Mutating an antibody Fv against a NifU C-terminal domain-containing protein

The target is a NIF system FeS cluster assembly NifU C-terminal domain-containing protein, or possibly one domain of it: MNAPASSRTSSHDARAQRLERIREVVDARVRPDLNADGGDVEVVGIDEDDIVQIRLLGACQGCVSSVHTTTMLVEKAVKAEVPEVRFLEAIP

The starting binder is an antibody Fv: VH: QVQLQQSGPRLVRPSQTLSLTCAISGDSGSIRKSPWSWIRQSPSRGLEWLGRTIARSSRRNDYAVSVKSRITVNPDTSRNQFTLQLNSVTPEDTALYYCARVKNLFAYMAIWGQGTLVTVSS VL: QSALTQPASVSGSPGQSITISCTGTSSDIGDFDFVSWYQQHPDKAPKVLLYEADKRASGVSSRFSGSKSGNTASLTISGLQAEDQADYHCSSPEDTNDPVFGGGTKLTVL

Predicted starting complex, target first:
């Protein structure tokens, strides 16, 4: 199709594109279910190792087991569409 | 190609601290790229997850309820290794201890160290 | 702490299929597909076989397959071979922050 982009530019642009796709996936496939339960989620960013930081909000943020279970469900949904993601981590 | 090498003493006296090290090596083996866990195995309890560390700015560590008051897991990014410290041990802590690389958060223990049999006795 | 229940032992003949069950609750197995399976030979560390209930880890033979129905996950080994003789463990990191393991199943190949 197209010639390969430079490795440096392609890496930074690819990571930004992955973040946009991750936000789209979360908006479409995750947030409605969280909102129904009184919670929400923020996609904070993606780093150079393709690890995604999220913040769970509202009803999701106060219970440790709820944080872990919700983070795993978000990760599964994200990796189904963005397989480059290594894992998600919930931050305060 | 990631390899985990465990080290540490194999005999510990009751009331002392059990301390083990898991060194990470091989292609793509970086402590920053995965969560890491300690698991132990004994005849009476089988496999038992002890704790997890993430060597990142979040510094999230999680510990099993059964050992939470006595356990610390510390990453060391400069040496590419992580440690287990279990305080105030009793003979019930005698077990085969494993470190492991976690693939996906909470999902599974993808790569295991070779195991270290630690005996707690007088 | 919830326990996952596995049969203590199973056996089969070379070439046959066997199934090992892992039963928990809705909160550790039923509601989620996070079950993993490990093979452990004597004096060796466990090795992951399956993750997410039915996905094979890299390099694992297609003779190993997994499924889940209700609160029970199953590991099926087809074309049983002598080297399949080992202990098998299930695990699930359900809605607590503690991953839990089943008690293990010893498979004997007769």
């Amino acid at each position: 199709m197209n010639a390969p982009a430079s490795s440096r530019t392609s890496s930074h642009d690819a990571r930004a594109q992955r973040l946009e796709r991750i936000r789209e996936v979360v908006d479409a496939r995750v947030r409605p279910d969280l909102n129904a339960d009184g919670g929400d989620v923020e996609v904070v960013g993606i780093d150079e190792d393709d690890i995604v930081q999220i913040r769970l909000l509202g009803a999701c943020q106060g219970c440790v087991s709820s944080v872990h279970t919700t983070t795993m469900l978000v990760e599964k949904a994200v990796k189904a569409e963005v397989p480059e993601v290594r894992f998600l981590e919930a931050i305060p | 190609q990631v390899q985990l090498q465990q080290s540490g003493p194999r005999l510990v006296r009751p009331s002392q601290t059990l301390s083990l090290t898991c060194a990470i090596s091989g292609d793509s083996g970086s402590i920053r790229k995965s969560p890491w866990s300690w698991i132990r195995q004994s005849p009476s309890r089988g496999l038992e997850w002890l704790g997890r560390t993430i060597a990142r700015s979040s510094r999230r560590n999680d510990y099993a309820v059964s050992v939470k008051s006595r356990i610390t897991v510390n990453p060391d990014t400069s040496r590419n290794q992580f440690t287990l410290q279990l305080n105030s041990v009793t003979p019930e802590d005698t077990a085969l201890y494993y470190c492991a690389r976690v693939k996906n958060l909470f999902a599974y223990m993808a790569i295991w160290g070779q195991g270290t049999l630690v005996t707690v006795s007088s | 702490q919830s326990a996952l229940t596995q049969p203590a032992s199973v056996s089969g003949s070379p070439g046959q299929s066997i199934t090992i069950s892992c039963t928990g609750t809705s909160s550790d197995i039923g509601d989620f597909d996070f079950v993993s399976w490990y093979q452990q030979h004597p004096d060796k560390a466990p090795k992951v076989l399956l993750y997410e209930a039915d996905k094979r880890a890299s390099g694992v033979s297609s003779r190993f397959s997994g499924s889940k129905s209700g609160n029970t996950a199953s590991l099926t080994i087809s074309g049983l071979q002598a080297e399949d003789q080992a202990d098998y463990h299930c695990s699930s990191p359900e809605d607590t922050n503690d991953p839990v393991f089943g008690g293990g199943t010893k498979l004997t190949v007769l």

The site combines a helical face, carrying target H68, M72, L73, E75 and K76, with strands and loops carrying D47, D49, R86, F87 and E89. At the start, heavy-chain F106 and light-chain F34 and P93 surround target M72. Heavy-chain P35 and I54 rest against target F87, while heavy-chain R56 forms salt bridges with target D47, D49 and E89.

All structures and outcomes here are computed rather than measured, so every statement about binding is a prediction. Numbering runs sequentially along each chain, and residues with no chain label belong to the target. Each round is compared with the reference, the best design so far.

Round 1. What does heavy-chain R32->K/R60->F do? Result: predicted binding is reduced, and the starting design remains the reference. Heavy-chain R60 in CDR-H2 hydrogen-bonds to target H68, while heavy-chain R32 only grazes target D49 and I51. Phenylalanine cannot supply that hydrogen bond, which may explain the loss, but the variant cannot be placed reliably on the target.

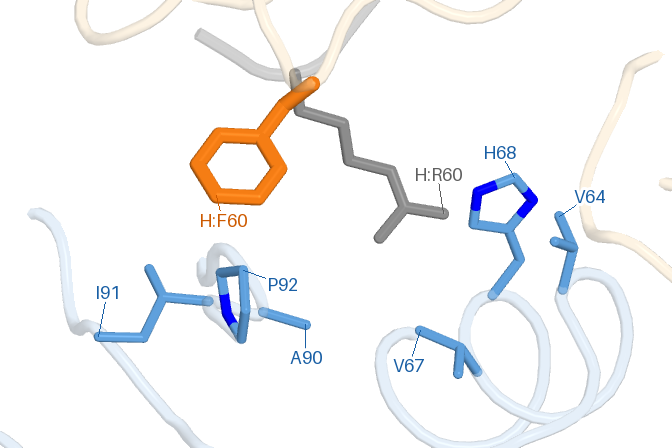
Heavy-chain R60->F is overlaid on the earlier pose near target H68 and P92, with the old side chain gray, the new one orange and target residues blue. Only one of the repeated predictions is pictured each time, with dashes for its possible hydrogen bonds; the description keeps to bonds found in a majority of the models.

Round 2. How does heavy-chain F106->T/light-chain P93->L fare? Result: predicted binding is essentially unchanged, so the reference stays. The CDR-H3 phenylalanine lies against target H68 and M72, whereas threonine only brushes M72 and E75. Leucine keeps the proline's contact with M72. Elsewhere, heavy-chain R56 loses its salt bridge to target D49, but heavy-chain R52 gains a hydrogen bond to target H68. Such shifts may offset one another.

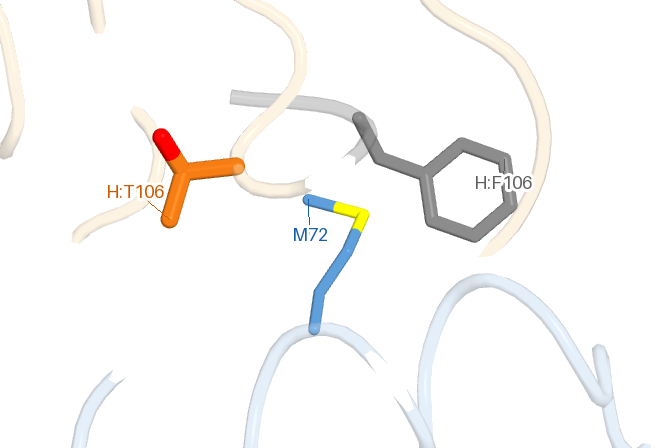
Heavy-chain F106->T is shown beside target M72, with the old binder laid onto the new pose.

Round 3. What follows from heavy-chain P35->Q/R60->Q? Result: the pair reduces predicted binding and is dropped. The proline sits against target F87, and the arginine bonds to H68. A flexible, polar glutamine may be a poor substitute in either role, although there is no trustworthy pose in which to check.

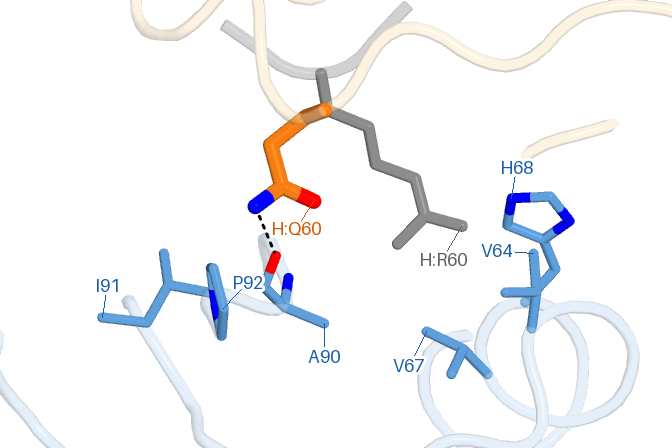
Heavy-chain R60->Q is shown near target V67, H68 and P92.

Round 4. What happens with heavy-chain R52->T/light-chain N97->Q? Result: predicted binding is about the same, and neither mutation is kept. The arginine skims target H68 and the asparagine rests against it, while neither replacement holds a steady contact. A new salt bridge between light-chain E52 and target K76 may compensate.

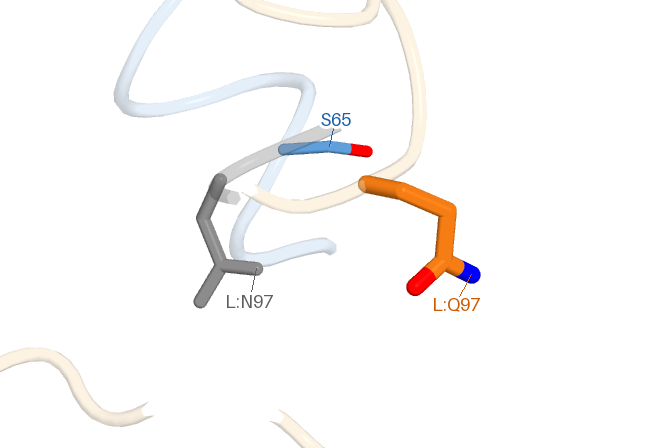
Light-chain N97->Q is shown near target S65, with the old binder laid onto the new pose.

Round 5. What is the effect of heavy-chain A107->M/light-chain D95->T? Result: the reference stands, with predicted binding effectively unchanged. Methionine reaches target M72, which alanine does not steadily touch, and light-chain F34 gains contact with target K76. Threonine grazes only S65, where aspartate also grazes S66 and T69. The added packing brings no evident net benefit.

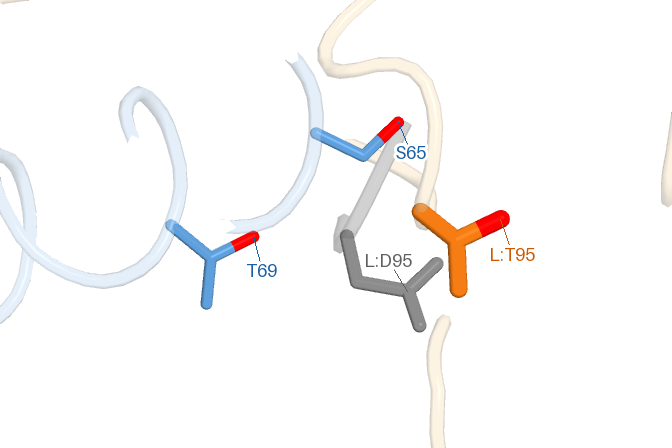
Light-chain D95->T is shown with target S65 and T69.

Round 6. How does heavy-chain S34->G/light-chain F32->Y compare? Result: predicted binding is reduced, and the pair is discarded. The serine makes only glancing contact with target F87, while the CDR-L1 phenylalanine lies against T69 and L73. Glycine might loosen CDR-H1, or the tyrosine hydroxyl might fit poorly, but the variant's pose is too uncertain to tell.

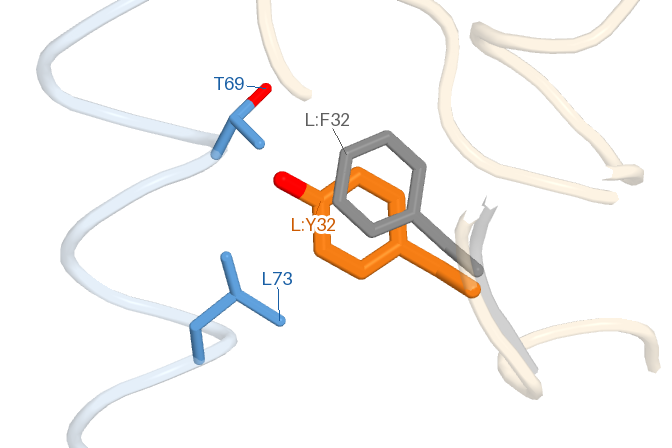
Light-chain F32->Y is overlaid on the earlier pose beside target T69 and L73.

Round 7. What comes of heavy-chain L105->N/light-chain D98->Y? Result: predicted binding is improved, and this design becomes the reference. In CDR-H3, asparagine gives up leucine's packing against target T71, keeps the backbone hydrogen bond to E75 and adds a bond to the backbone of L88. An amide suits exposed backbone because it can both donate and accept hydrogen bonds. Light-chain position 98 has no steady contact before or after, but it may act indirectly, since neighbouring light-chain N97 now touches target S65.

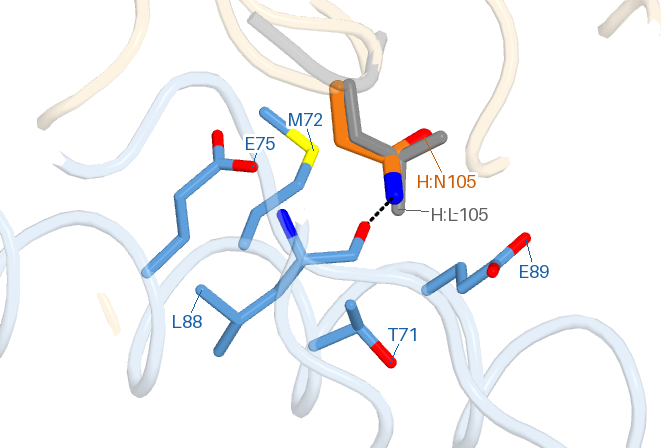
Heavy-chain L105->N is shown among target T71, E75 and L88.

Round 8. What does heavy-chain S58->R/N104->W do? Result: predicted binding is greatly reduced, so the round 7 design stays. The serine hydrogen-bonds to target E89, and the asparagine lies against E75 and K79, bonding to the lysine. Much larger side chains may crowd these polar contacts, even though arginine complements the charge of E89. No dependable pose is available to confirm this.

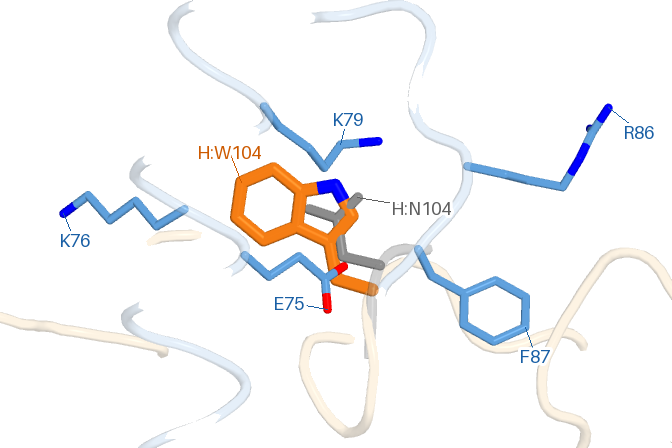
Heavy-chain N104->W is shown with target E75, K76 and K79.

Round 9. What happens with light-chain F32->L/N97->D? Result: the pair improves predicted binding and is carried forward. Light-chain position 32 has no steady contact in either the reference or the variant. In CDR-L3, asparagine simply rests against target S65 and H68, whereas aspartate hydrogen-bonds to S66 and T69 and to the backbone of V67, H68 and T69. A carboxylate is a good partner for free backbone NH groups near the start of a helix. This is the likelier source of the gain, though it is not tested alone.

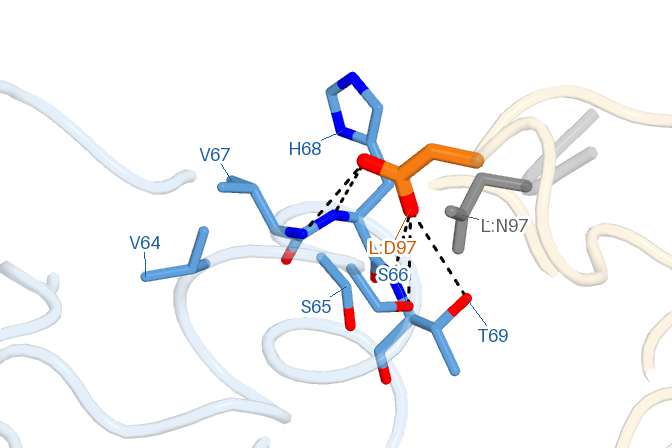
Light-chain N97->D is shown against target V64 through T69.

Round 10. How does heavy-chain K33->R/V102->F fare? Result: predicted binding is reduced, leaving the round 9 design as the reference. Arginine adds a salt bridge to target D49 but, like lysine, sits near the positive R86. Heavy-chain position 102 makes no lasting contact in either form. Heavy-chain N104 loses its hydrogen bond to target K79, and light-chain D97 lets go of target S66, perhaps outweighing the new bridge.

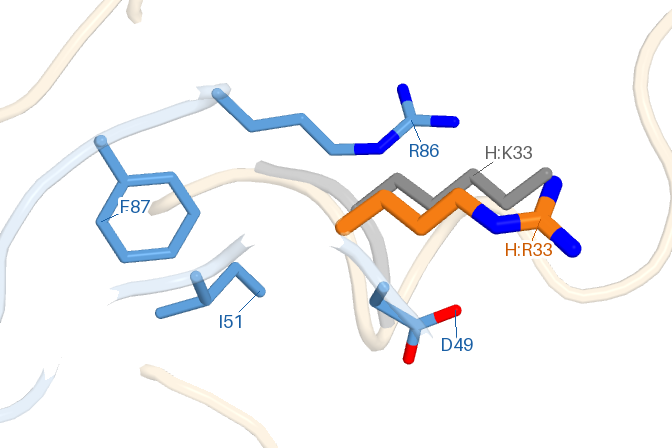
Heavy-chain K33->R is shown with target D49 and R86.

Round 11. What follows from heavy-chain N105->L/light-chain D97->N, which restores two starting residues? Result: predicted binding is sharply reduced, and the reversal is rejected. Leucine regains target T71 but loses the bond to the L88 backbone. Asparagine still hydrogen-bonds to the helix, though no longer to S66 or V67, and it lacks aspartate's charge. At least one of the replaced residues appears to matter greatly, but their shares cannot be separated.

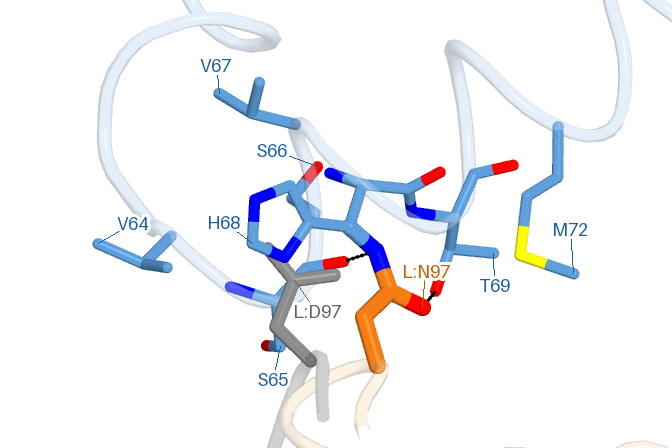
Light-chain D97->N is shown beside target V64 through T69.

Round 12. What is the effect of heavy-chain S58->T/light-chain P93->E? Result: with predicted binding reduced, the reference holds. Threonine keeps the hydrogen bond to target E89 and adds contact with I91. Glutamate retains the proline's contact with M72 and bonds to H68. However, heavy-chain D62 and light-chain D97 lose their own bonds to target H68, so the newcomer may be displacing more useful partners.

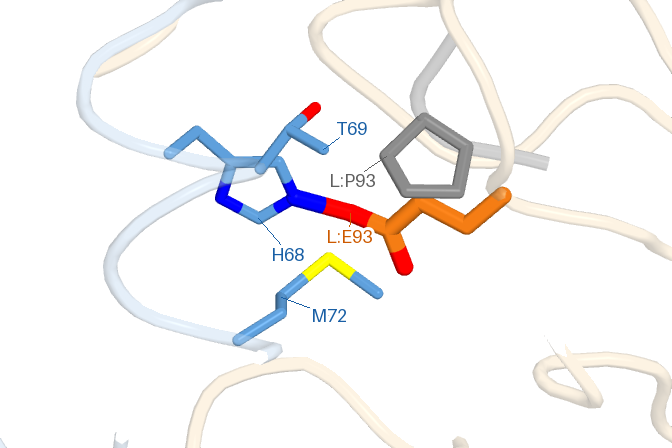
Light-chain P93->E is shown with target H68, T69 and M72.

Round 13. How does heavy-chain F106->T/light-chain D97->S compare? Result: predicted binding is reduced by a wide margin, and both mutations are dropped. Threonine again only brushes target M72 and E75. Serine touches H68 but makes none of aspartate's hydrogen bonds. Because the same threonine is tolerated in round 2, the short, neutral serine is the stronger suspect, although the backgrounds differ.

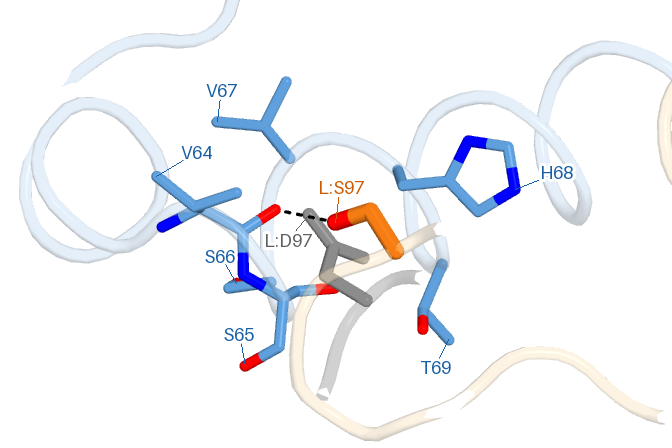
Light-chain D97->S is shown near target V64 through T69.

Round 14. What comes of heavy-chain F106->M/light-chain E52->I? Result: predicted binding is reduced, and the reference stays. Methionine keeps phenylalanine's contact with target H68 but not with M72. In CDR-L2, isoleucine scarcely reaches target K76, against which glutamate rests. Removing a negative charge beside that lysine may contribute, as may the lost contact between heavy-chain N104 and target E75.

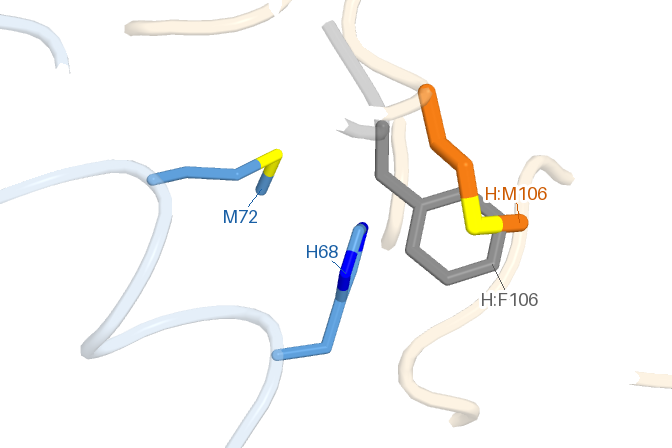
Heavy-chain F106->M is shown with target H68 and M72.

Round 15. What does heavy-chain S34->Y/light-chain F34->M do? Result: the pair greatly reduces predicted binding and is set aside. Tyrosine gains packing and a hydrogen bond with target R86, where serine only grazes F87. But the light-chain phenylalanine spans target M72, L73 and K76, and methionine reaches only M72. A broad ring probably covers this largely nonpolar patch better. Light-chain D97 also loses its hold on target S66.

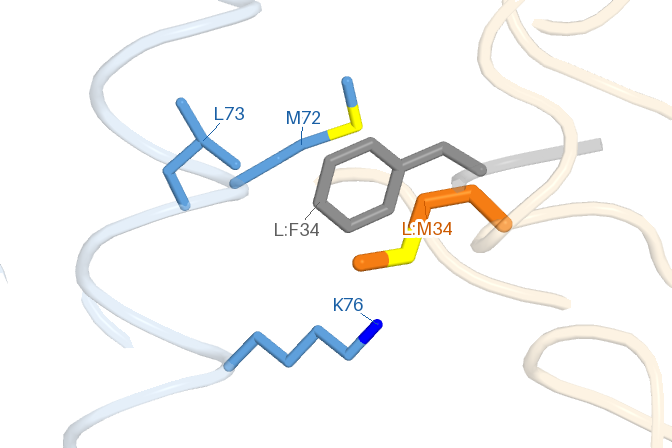
Light-chain F34->M is shown with target M72, L73 and K76.

Round 16. What happens with heavy-chain F106->V/light-chain D54->S? Result: predicted binding is improved, giving a new reference. Valine touches target H68 but not M72, and light-chain position 54 has no steady contact either way. Heavy-chain N104 and A107 now meet target M72, and heavy-chain N105 bonds to target H68, although bonds to K79 and S66 are lost. Methionine in round 14 also touches only H68, so that contact does not explain the gain. Compact valine may let CDR-H3 settle differently, or the serine may help indirectly.

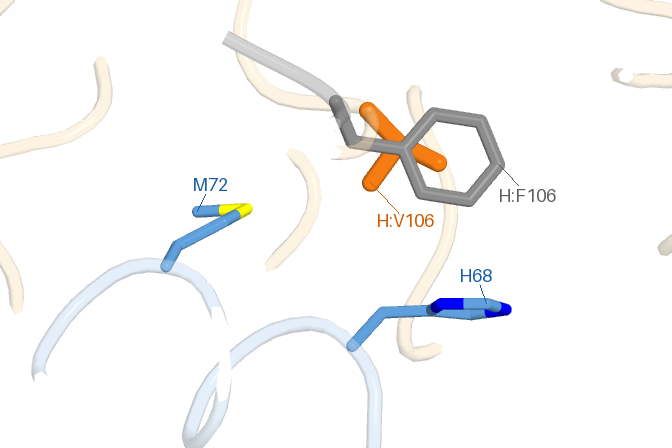
Heavy-chain F106->V is shown with target H68 and M72.

The round 16 design is the best overall, combining heavy-chain L105->N/F106->V with light-chain F32->L/D54->S/N97->D/D98->Y. Its predicted binding is greatly improved over the start, and its interface is modelled with moderate confidence.

Its sequence is: VH: QVQLQQSGPRLVRPSQTLSLTCAISGDSGSIRKSPWSWIRQSPSRGLEWLGRTIARSSRRNDYAVSVKSRITVNPDTSRNQFTLQLNSVTPEDTALYYCARVKNNVAYMAIWGQGTLVTVSS VL: QSALTQPASVSGSPGQSITISCTGTSSDIGDLDFVSWYQQHPDKAPKVLLYEASKRASGVSSRFSGSKSGNTASLTISGLQAEDQADYHCSSPEDTDYPVFGGGTKLTVL

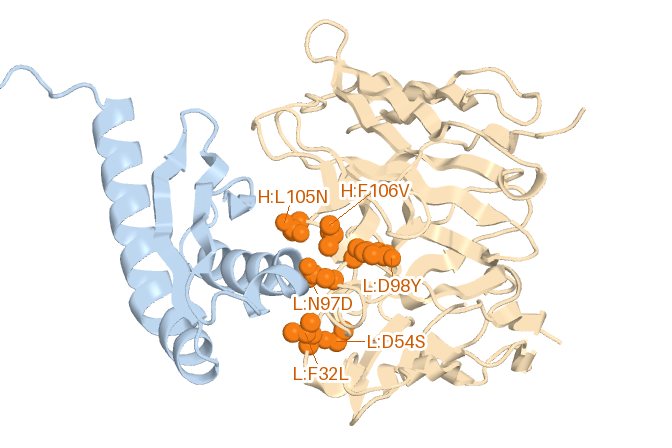
The whole final complex is shown with the target pale blue, the binder pale orange and side chains that differ from the start as orange spheres.

Against this target, the predictions favor polar groups matched to the helix and nonpolar cover around M72. The clearest preference is for aspartate at light-chain 97, facing the target backbone from V67 to T69. They also favor asparagines at heavy-chain 104 and 105, a compact valine at heavy-chain 106, an aromatic ring at light-chain 34 and glutamate at light-chain 52 near target K76. Beside the helix, the best design retains nonpolar heavy-chain P35 and I54 on target F87, and positive heavy-chain R56 at target D47 and D49.

The predictions disfavor neutral replacements for light-chain D97, bulky residues at heavy-chain 58 and 104, and a glutamate at light-chain 93 that competes for target H68. Replacing heavy-chain R60 also fares poorly in the starting design. Because every mutation comes with a partner, these preferences are inferences, and any new contact should be weighed against those it disturbs.